Q: The target is a DUF3077 domain-containing protein from Methylobacterium: MNAPLRNTNHIAHGSPEMLRECAAECLNMVSFYTGMAVDYAAATDDVGLNYATRQAVAAMRQAVSILAMLRAMKENGSQNREEVQS

The starting antibody Fv, numbered sequentially along each chain, is: VH: QVQLQQSGPRLVRPSQTLSLTCAISGDSVSNKRAAWSWIRQSPSRGLEWLGRTKYKLSWRNDYAVSVKSRITVNPDTSRNQFTLQLNSVTPEDTALYYCARSVRLGEIFSLNLLDYWGQGTLVTVSS VL: QSALTQPASVSGSPGQSITISCTGTSSNIVNMDFVNWYQQHPDKAPKVLLYEVSKRPSGVSSRFSGSKSGNTASLTISGLQAEDQADYHCSSVDMSRRIVFGGGTKLTVL

Folding the sequences together gives this model.
């Protein structure tokens, strides 16, 4: 059960470290599927090549979405600190 | 009909090299859509994948981390077979050894599906 | 220590349904989308039962079904028969696409 990682959609009370871990998991899946795609290309298997490439793209889009969340969290944190200081 | 026939010695002394052969009929060892694997089985460890050889423009090998420093899997296209060499064996290498075909086909078959297996060779490592 | 964990044994009576679990350590270590199941009778090589979690090759009875929830794959055998008494192995791939096996499950038909 990957409950802590499945709770990475934690917009309400997440942390930058949890978001980094989620992004790394997504990028690990990109690496997995790009490796698969290269093997299918070498085997002249266009069906497998297309499948693995699409899976890699999906994983990368998820990683980018998580990185956007990480950026937003850091900007909100910086904004809050400036207001408190003033 | 794919068939895999194993041969090789059944007793090996510690520190020697375990060598097994798997002869293929009904397919080619250079089939680009397949890979050729060795697996072993023991009561204490269950099934354990050891490594494979595959032909993708050139011969490529993948090995399990646990045996990577001691293992070689070699194809032989002229005899349509592939071999296992496991160096520096110890009694912990005693097991039933299988060869198998790994199939890497689109969405109908999963990656690394072992669809045809040899008959098995019990190898004992003992002084 | 296996990347895939199975119960050591399960049992059932003829006609019943049983389920065998296969749990991956984490999604960073093993990809459970590629779980295969093998059946192994005594003194025989394993044979494919299911692939890609739930897909059944031609010639395998529809009494065998597979599913996955989270990091746990399940093999379900309905209408249990004496011939189902065997060892059952799950496998998948690690992040470098090396094959990994579970520890195996001995099914006893009572």
């Amino acid at each position: 059960m990957n409950a802590p990682l499945r709770n990475t959609n934690h917009i309400a009370h997440g942390s930058p470290e949890m978001l980094r871990e989620c992004a790394a998991e997504c990028l690990n899946m990109v690496s997995f599927y790009t490796g698969m795609a290269v093997d299918y290309a070498a085997a002249t298997d266009d069906v497998g090549l297309n499948y693995a490439t699409r899976q890699a793209v999906a994983a990368m889009r998820q990683a980018v979405s998580i990185l956007a969340m990480l950026r937003a969290m850091k900007e909100n944190g910086s904004q809050n600190r400036e207001e408190v200081q003033s | 009909q794919v068939q895999l026939q194993q041969s090789g010695p059944r007793l090996v002394r510690p520190s020697q090299t375990l060598s097994l052969t798997c002869a293929i009929s009904g397919d080619s060892v250079s089939n680009k859509r397949a890979a050729w694997s060795w697996i072993r089985q023991s009561p204490s460890r269950g099934l354990e994948w050891l490594g494979r050889t595959k032909y993708k423009l050139s011969w490529r090998n993948d090995y399990a981390v646990s045996v990577k420093s001691r293992i070689t899997v070699n194809p032989d296209t002229s005899r349509n077979q592939f071999t296992l060499q496991l160096n520096s064996v110890t009694p912990e290498d005693t097991a039933l050894y299988y060869c198998a075909r790994s199939v890497r086909l689109g969405e109908i078959f999963s990656l690394n599906l072992l669809d045809y297996w040899g008959q098995g060779t019990l190898v004992t490592v003992s002084s | 220590q296996s990347a895939l964990t199975q119960p050591a044994s399960v049992s059932g009576s003829p006609g019943q349904s049983i389920t065998i679990s296969c749990t991956g350590t984490s999604s960073n270590i093993v990809n459970m989308d590629f779980v295969n199941w093998y059946q192994q009778h005594p003194d025989k090589a394993p044979k494919v039962l299911l692939y890609e979690v739930s897909k059944r090759p031609s010639g395998v009875s529809s009494r065998f079904s597979g599913s996955k929830s989270g990091n746990t794959a399940s093999l379900t055998i309905s209408g249990l028969q004496a011939e189902d008494q065997a060892d059952y192995h799950c496998s998948s791939v690690d992040m470098s696409r090396r094959i990994v096996f579970g520890g195996g499950t001995k099914l006893t038909v009572l």

A: All structures and binding effects described here are computed predictions, not measurements.

Q: How does the candidate VH Arg33Lys/VL Asp94Glu fare?

A: VH Arg33 forms a salt bridge with target Asp45, and VL Asp94 grazes target Phe32. The candidate ranks worse than the start. Both replacements keep their charge, so altered reach may matter, but there is no reliable pose to show it.

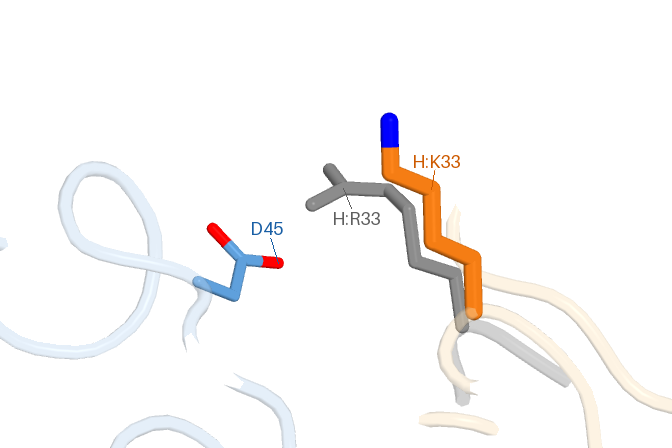
VH Arg33Lys is overlaid on the earlier pose near target Asp45, with the old side chain gray, the new one orange and the target blue. Each close-up shows one of several predicted models, with close polar atoms joined by dashes; the discussion ignores those that don't recur across predictions.

Q: What about VH Lys56Arg/VH Leu57Tyr/VL Phe34His?

A: VH Lys56 rests on target Ala42 and Ala43, VH Leu57 brushes Ala42, and VL Phe34 covers target Phe32, Tyr33 and Met36. The ranking is about level, so the start remains the current lead. The arginine meets target Asp39 and Ala42, and the tyrosine Ala42, while the histidine keeps only Phe32. Gains and losses may cancel.

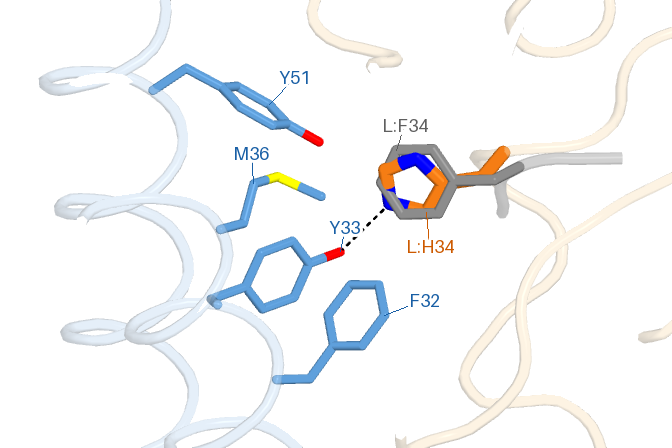
VL Phe34His is shown with target Phe32, Tyr33, Met36 and Tyr51.

Q: And VL Ser26Asp/VL Asn31Asp/VL Val93Ile?

A: VL Asn31 and VL Val93 lie against target Phe32, while VL Ser26 has no stable contact. This candidate is inferior by the score. Its placement is uncertain, though added negative charge may be unwelcome near target Glu25.

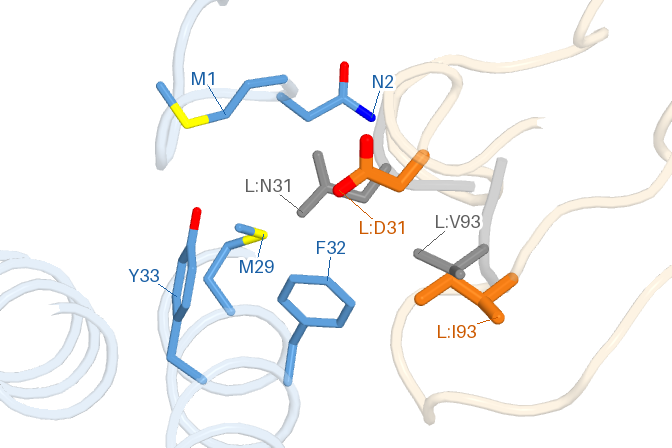
VL Asn31Asp/VL Val93Ile appears beside target Met29, Phe32 and Tyr33.

Q: What happens with VH Arg33Tyr/VL Ser27Asn/VL Phe34Tyr/VL Arg97Leu?

A: VH Arg33 pairs with target Asp45, VL Ser27 skims target Glu25, and VL Phe34 covers the patch around target Phe32. VL Arg97 lies along target Phe32, Gly35 and Met36 and pairs with Asp39. The result ranks worse, with no dependable pose. Removing both salt-bridging arginines is a plausible cause.

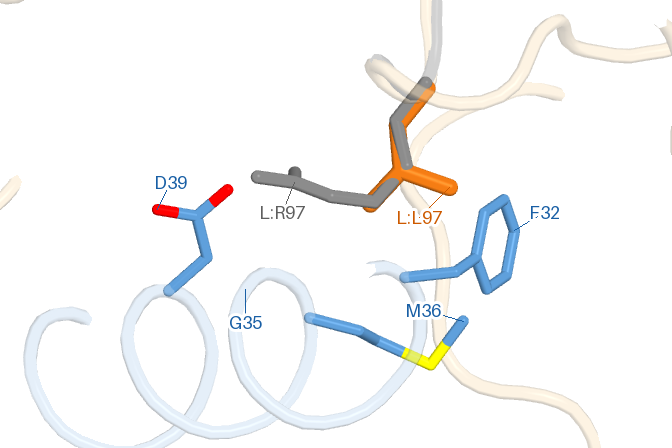
VL Arg97Leu is overlaid on the earlier pose by target Phe32, Gly35, Met36 and Asp39.

Q: How about VH Leu105Ile/VL Arg97Phe?

A: VH Leu105 has no lasting contact, whereas VL Arg97 in CDR-L3 spans the target helix from Phe32 to Asp39. The pair ranks worse. The binding geometry is unresolved, but a rigid ring may substitute poorly for arginine's long, flexible, charged side chain.

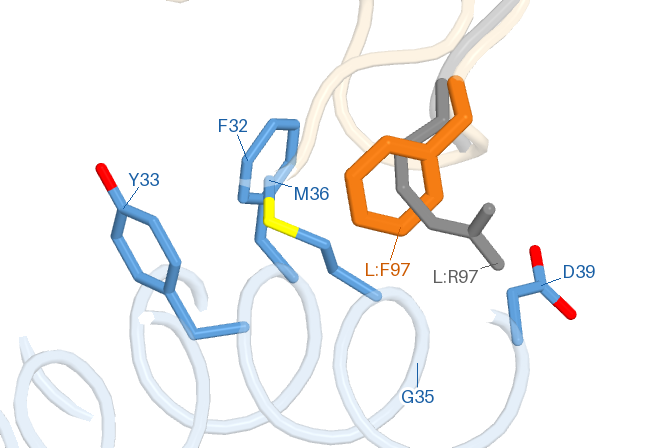
VL Arg97Phe is overlaid on the earlier pose near target Phe32, Met36 and Asp39.

Q: What does VH Lys56Met/VL Val30Gly do?

A: VH Lys56 in CDR-H2 touches target Ala42 and Ala43, and VL Val30 in CDR-L1 has no steady partner. This candidate is superior by the score and becomes the current lead. The pose shifts, putting the methionine against target Asp39 and Ala42, VH Leu57 against Ala42, and VL Met32 against target Phe32. VH Arg33 loses its salt bridge, and VL Asn28 and VL Asn31 leave target Glu25 and Phe32, respectively. Glycine may let the loop settle differently, but neither replacement can be credited alone.

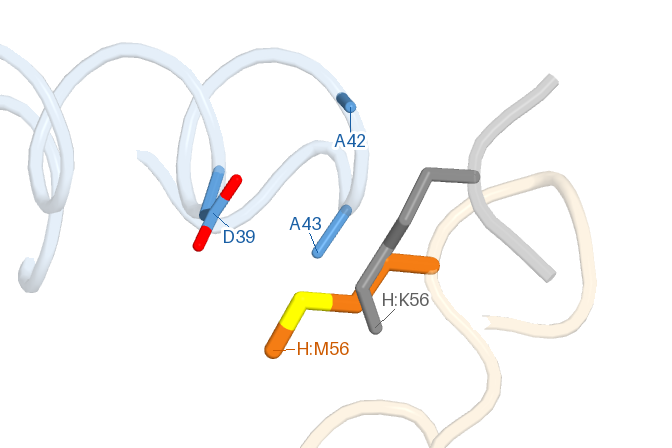
VH Lys56Met is shown with target Asp39, Ala42 and Ala43.

Q: From there, what about VH Phe109Tyr/VH Leu111Phe/VL Asp94Thr?

A: VH Phe109 in CDR-H3 makes a backbone hydrogen bond to target Tyr40 and nestles against Val47, Gly48 and Tyr51. VH Leu111 grazes target Tyr40, and VL Asp94 target Phe32. The ranking hardly moves, and the current lead stays. Neither new ring holds a contact, VH Arg33 gains packing against target Asp45, and VH Arg104 loses it. These contacts do not explain the tie.

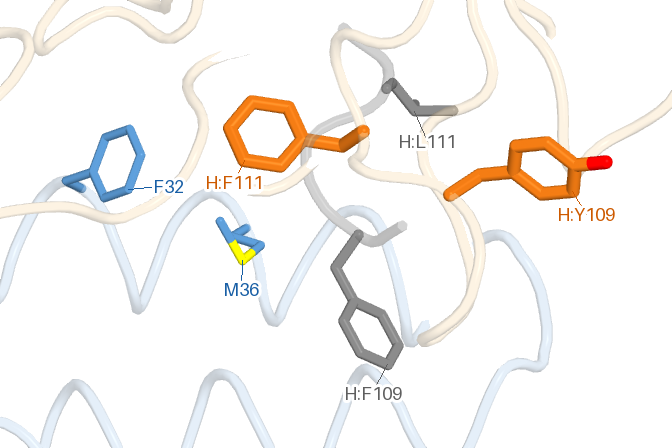
VH Phe109Tyr/VH Leu111Phe appears near target Phe32 and Met36, with the old binder overlaid on the new pose.

Q: And VH Met56Trp/VH Arg104Gly/VL Ser26Trp?

A: VH Met56 touches target Asp39 and Ala42, and VL Ser26 brushes target Glu25. VH Arg104 lies against target Tyr40 and Val47 and forms a salt bridge with Asp45. The candidate ranks far worse and cannot be placed reliably. Glycine probably sacrifices both packing and charge pairing, and the tryptophans may add crowding.

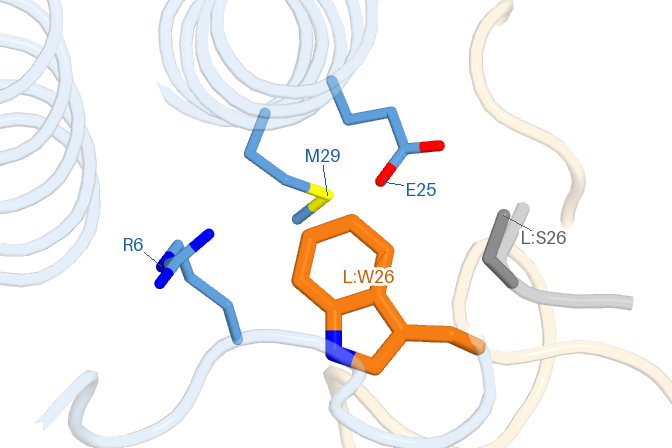
VL Ser26Trp is drawn with target Arg6, Glu25 and Met29.

Q: How does VH Arg60Tyr/VL Ser26Ala/VL Arg97Ser compare?

A: Both arginines pair with target Asp39, VL Arg97 also lines the helix, and VL Ser26 skims target Glu25. It is inferior by the score. No trustworthy pose emerges, but lost positive charge and helix coverage could both contribute.

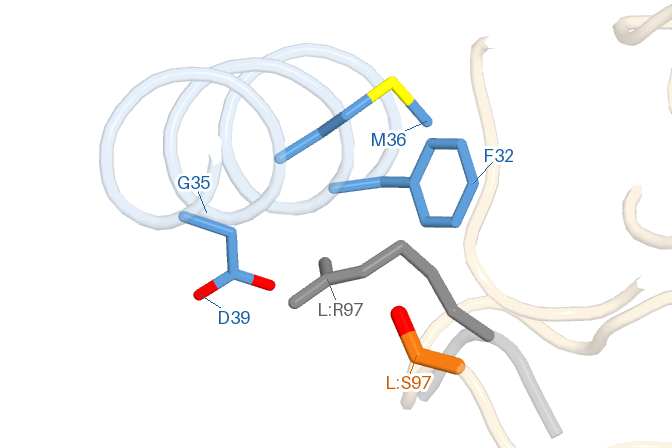
VL Arg97Ser is shown beside target Phe32, Gly35, Met36 and Asp39.

Q: What comes of VH Met56Arg/VH Arg104Lys/VH Phe109Tyr?

A: VH Met56 sits on target Asp39 and Ala42, while VH Arg104 and VH Phe109 share the target surface around Tyr40, Asp45, Val47 and Tyr51. The combination ranks better and is carried forward. VH Arg56 adds a salt bridge to target Asp39 and contact with Ala43, as VL Arg97 loses its own bridge. The lysine retains the bridge to target Asp45, and the tyrosine the backbone bond to Tyr40. Combining packing and charge at VH position 56 may help, though that effect is not isolated.

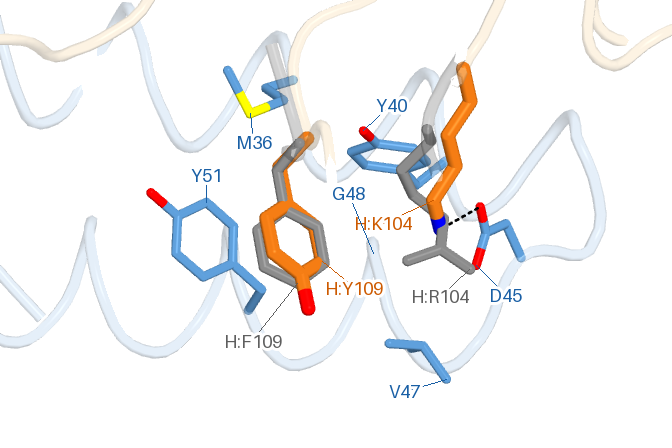
VH Arg104Lys/VH Phe109Tyr appears with target Tyr40, Asp45, Val47 and Tyr51.

Q: What about VH Arg33His/VH Tyr109Ile/VL Asn31Arg/VL Asp94Tyr?

A: VH Arg33 now hydrogen-bonds to the target backbone at Ala43 and Thr44, and VH Tyr109 rests on target Val47 and Tyr51. VL Asn31 touches target Pro4, Leu5 and Met29 and bonds to Glu25, while VL Asp94 grazes target Phe32. This set is far inferior by the score. Several contacts may be disrupted together, but without a credible pose the cause stays open.

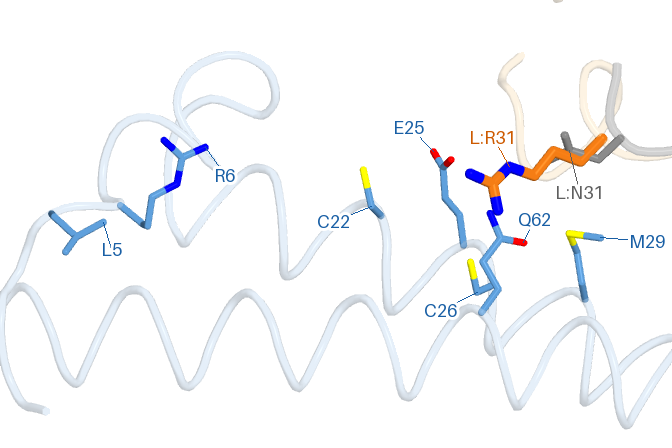
VL Asn31Arg is drawn among target Leu5, Arg6, Glu25 and Met29.

Q: And VH Arg33Lys/VH Tyr109Phe?

A: The arginine bonds to the backbone of target Ala43 and Thr44, and the tyrosine meets target Tyr40, Val47 and Tyr51. The candidate ranks about the same and is not kept. Lysine makes only glancing contact, while phenylalanine preserves the tyrosine's contacts and adds target Gly48, suggesting that the hydroxyl is dispensable.

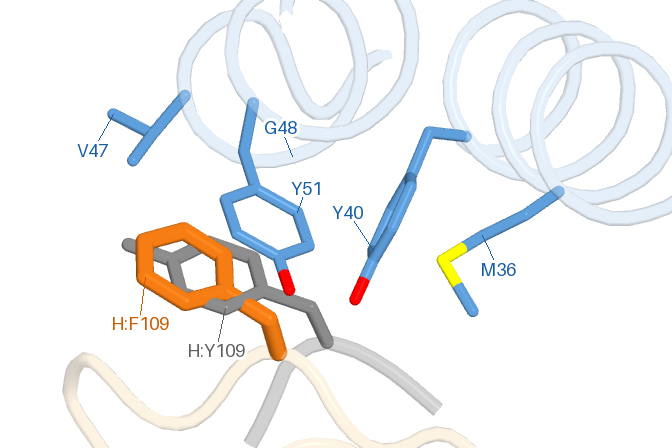
VH Tyr109Phe is shown with target Tyr40, Val47, Gly48 and Tyr51.

Q: Where does VH Lys32Tyr/VH Ser110Lys land?

A: VH Lys32 touches target Ala43 and hydrogen-bonds to Thr44, and VH Ser110 brushes target Tyr40. It roughly ties with the current lead, which stays. The tyrosine keeps the packing, and the new lysine finds no stable partner. VH Lys104 loses its bridge and VH Tyr109 its packing, perhaps offset by new hydrogen bonds to target Thr44 and Asp45.

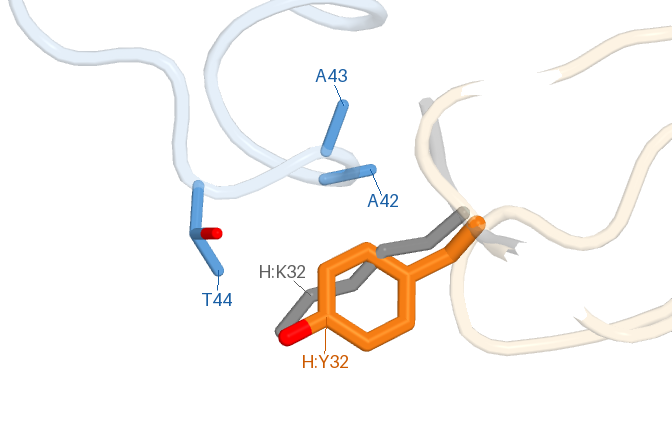
VH Lys32Tyr appears beside target Ala42, Ala43 and Thr44.

Q: How about VH Lys54Tyr/VH Tyr109Phe/VL Met32Phe/VL Met95Phe?

A: VH Lys54 pairs with target Asp39, and VH Tyr109 covers target Val47 and Tyr51. Both methionines touch target Phe32, with VL Met95 also reaching target Asn28 and Met29. This ranks worse. VH positions 54 and 56 lose their bridges to target Asp39, VH Phe109 leaves target Val47 and Tyr51, and VL Phe95 misses target Phe32. New bridges from VH Arg33 and VH Arg60 apparently fail to compensate.

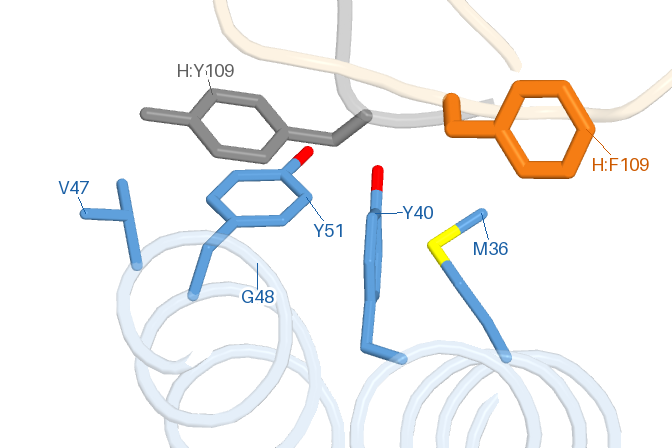
VH Tyr109Phe is drawn with target Met36, Tyr40, Val47 and Tyr51.

Q: What happens with VH Leu57Trp/VH Tyr109Phe/VL Gly30Trp/VL Asn31Trp?

A: VH Leu57 meets target Ala42, VH Tyr109 the Tyr51 patch, VL Gly30 the edge of target Arg6, and VL Asn31 target Pro4, Leu5, Glu25 and Met29. The candidate is inferior by the score. Each tryptophan finds a contact, but the hydrogen bond from VL position 31 disappears, VH Phe109 only skims target Tyr40, and VL Met95 leaves target Phe32. The added bulk may unsettle the wider fit.

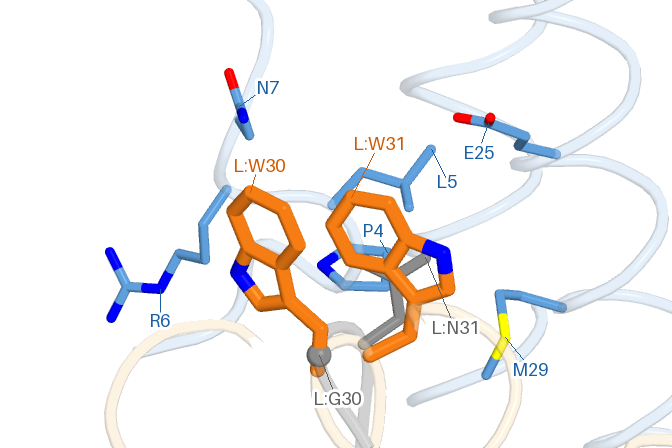
VL Gly30Trp/VL Asn31Trp is shown near target Pro4, Asn7, Glu25 and Met29.

Q: And VH Arg33Lys/VL Gly30Val/VL Met32Leu?

A: VH Arg33 bonds to target Ala43 and Thr44, VL Gly30 grazes target Arg6, and VL Met32 leans on target Phe32. These replacements rank worse. Lysine keeps only the bond to Ala43, and neither valine nor leucine holds a contact. Since the same lysine appears in an earlier tie, the VL changes are the likelier cause.

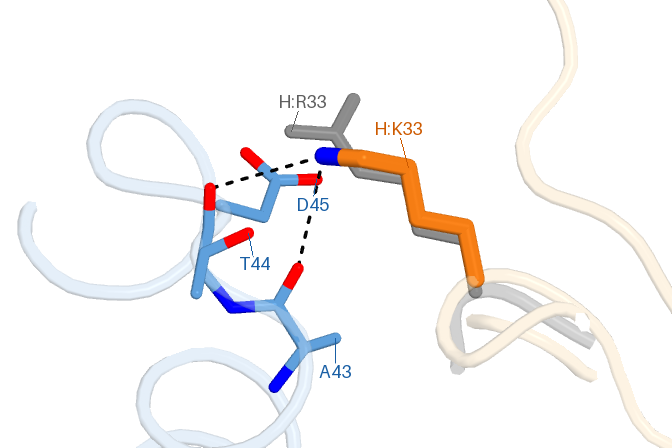
VH Arg33Lys appears with target Ala43, Thr44 and Asp45.

Q: What about VH Lys104Arg/VH Tyr109His/VL Ser26Lys/VL Val93Met?

A: VH Lys104 pairs with target Asp45, and VH Tyr109 meets target Tyr40, Val47 and Tyr51. VL Ser26 hydrogen-bonds to target Glu25, and VL Val93 touches target Phe32. Superior by the score, this candidate becomes the current lead. The arginine keeps the bridge and adds packing against target Tyr40, Asp45, Val47 and Gly48, while the histidine retains Tyr40 and Tyr51. VL Lys26 forms a salt bridge with target Glu25, and VL Met93 stays on target Phe32. Broader packing and the extra charge pair may share the credit.

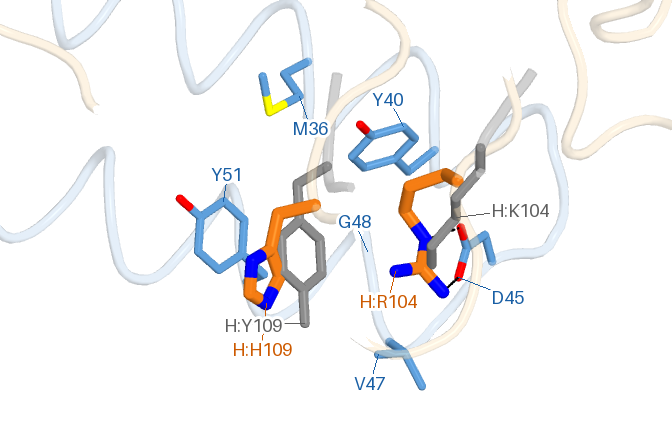
VH Lys104Arg/VH Tyr109His is drawn with target Tyr40, Asp45, Val47, Gly48 and Tyr51.

Q: How does VH His109Val/VH Ser110Asn/VL Asn31Tyr/VL Arg97Asn fare?

A: VH His109 contacts target Tyr40 and Tyr51, and VH Ser110 brushes target Met36 and Tyr40. VL Asn31 touches target Met29, and VL Arg97 lines target Phe32, Gly35 and Met36. It ranks far worse. The valine preserves its position's contacts and the tyrosine gains some, but VL Asn97 scarcely reaches target Phe32. Lost helix coverage is the likeliest reason, alongside smaller losses elsewhere.

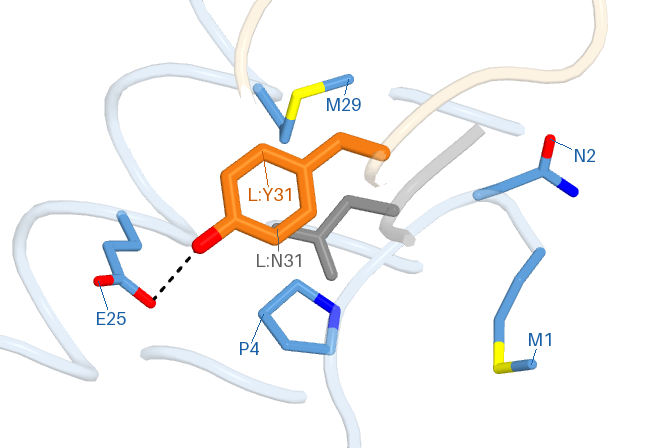
VL Asn31Tyr is shown beside target Pro4, Glu25 and Met29.

Q: Which design ranks best overall?

A: It carries VH Lys56Arg/VH Phe109His/VL Ser26Lys/VL Val30Gly/VL Val93Met, ranks far better than the start and has a confidently predicted interface: VH: QVQLQQSGPRLVRPSQTLSLTCAISGDSVSNKRAAWSWIRQSPSRGLEWLGRTKYRLSWRNDYAVSVKSRITVNPDTSRNQFTLQLNSVTPEDTALYYCARSVRLGEIHSLNLLDYWGQGTLVTVSS VL: QSALTQPASVSGSPGQSITISCTGTKSNIGNMDFVNWYQQHPDKAPKVLLYEVSKRPSGVSSRFSGSKSGNTASLTISGLQAEDQADYHCSSMDMSRRIVFGGGTKLTVL

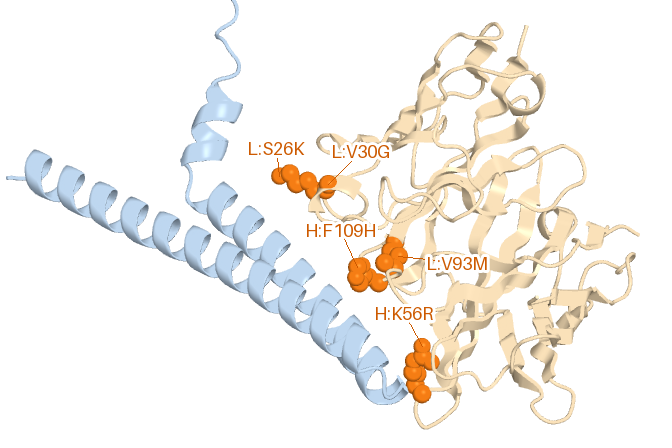
The whole complex shows the target in pale blue and the binder in pale orange, with side chains that differ from the start as orange spheres.

Q: What does this target want from a binder?

A: The predictions favor positive side chains facing its acidic residues: VH Lys54 and VH Arg56 at target Asp39, VH Arg33 and VH Arg104 at target Asp45, and VL Lys26 at target Glu25. They also favor covering the hydrophobic helix face around target Met29, Phe32 and Met36, using flexible methionines at VL positions 32, 93 and 95, the ring of VL Phe34 and the long side chain of VL Arg97. VH position 109 accepts several aromatic rings near target Tyr51, perhaps because its hydrogen bond to Tyr40 uses the backbone.

Candidates that replace VL Arg97 or VL Asn31, strip the side chain from VH position 104, or put tryptophan in CDR-L1 all rank worse. Those replacements always come with others, so they are patterns to avoid rather than isolated causes of weaker predicted binding.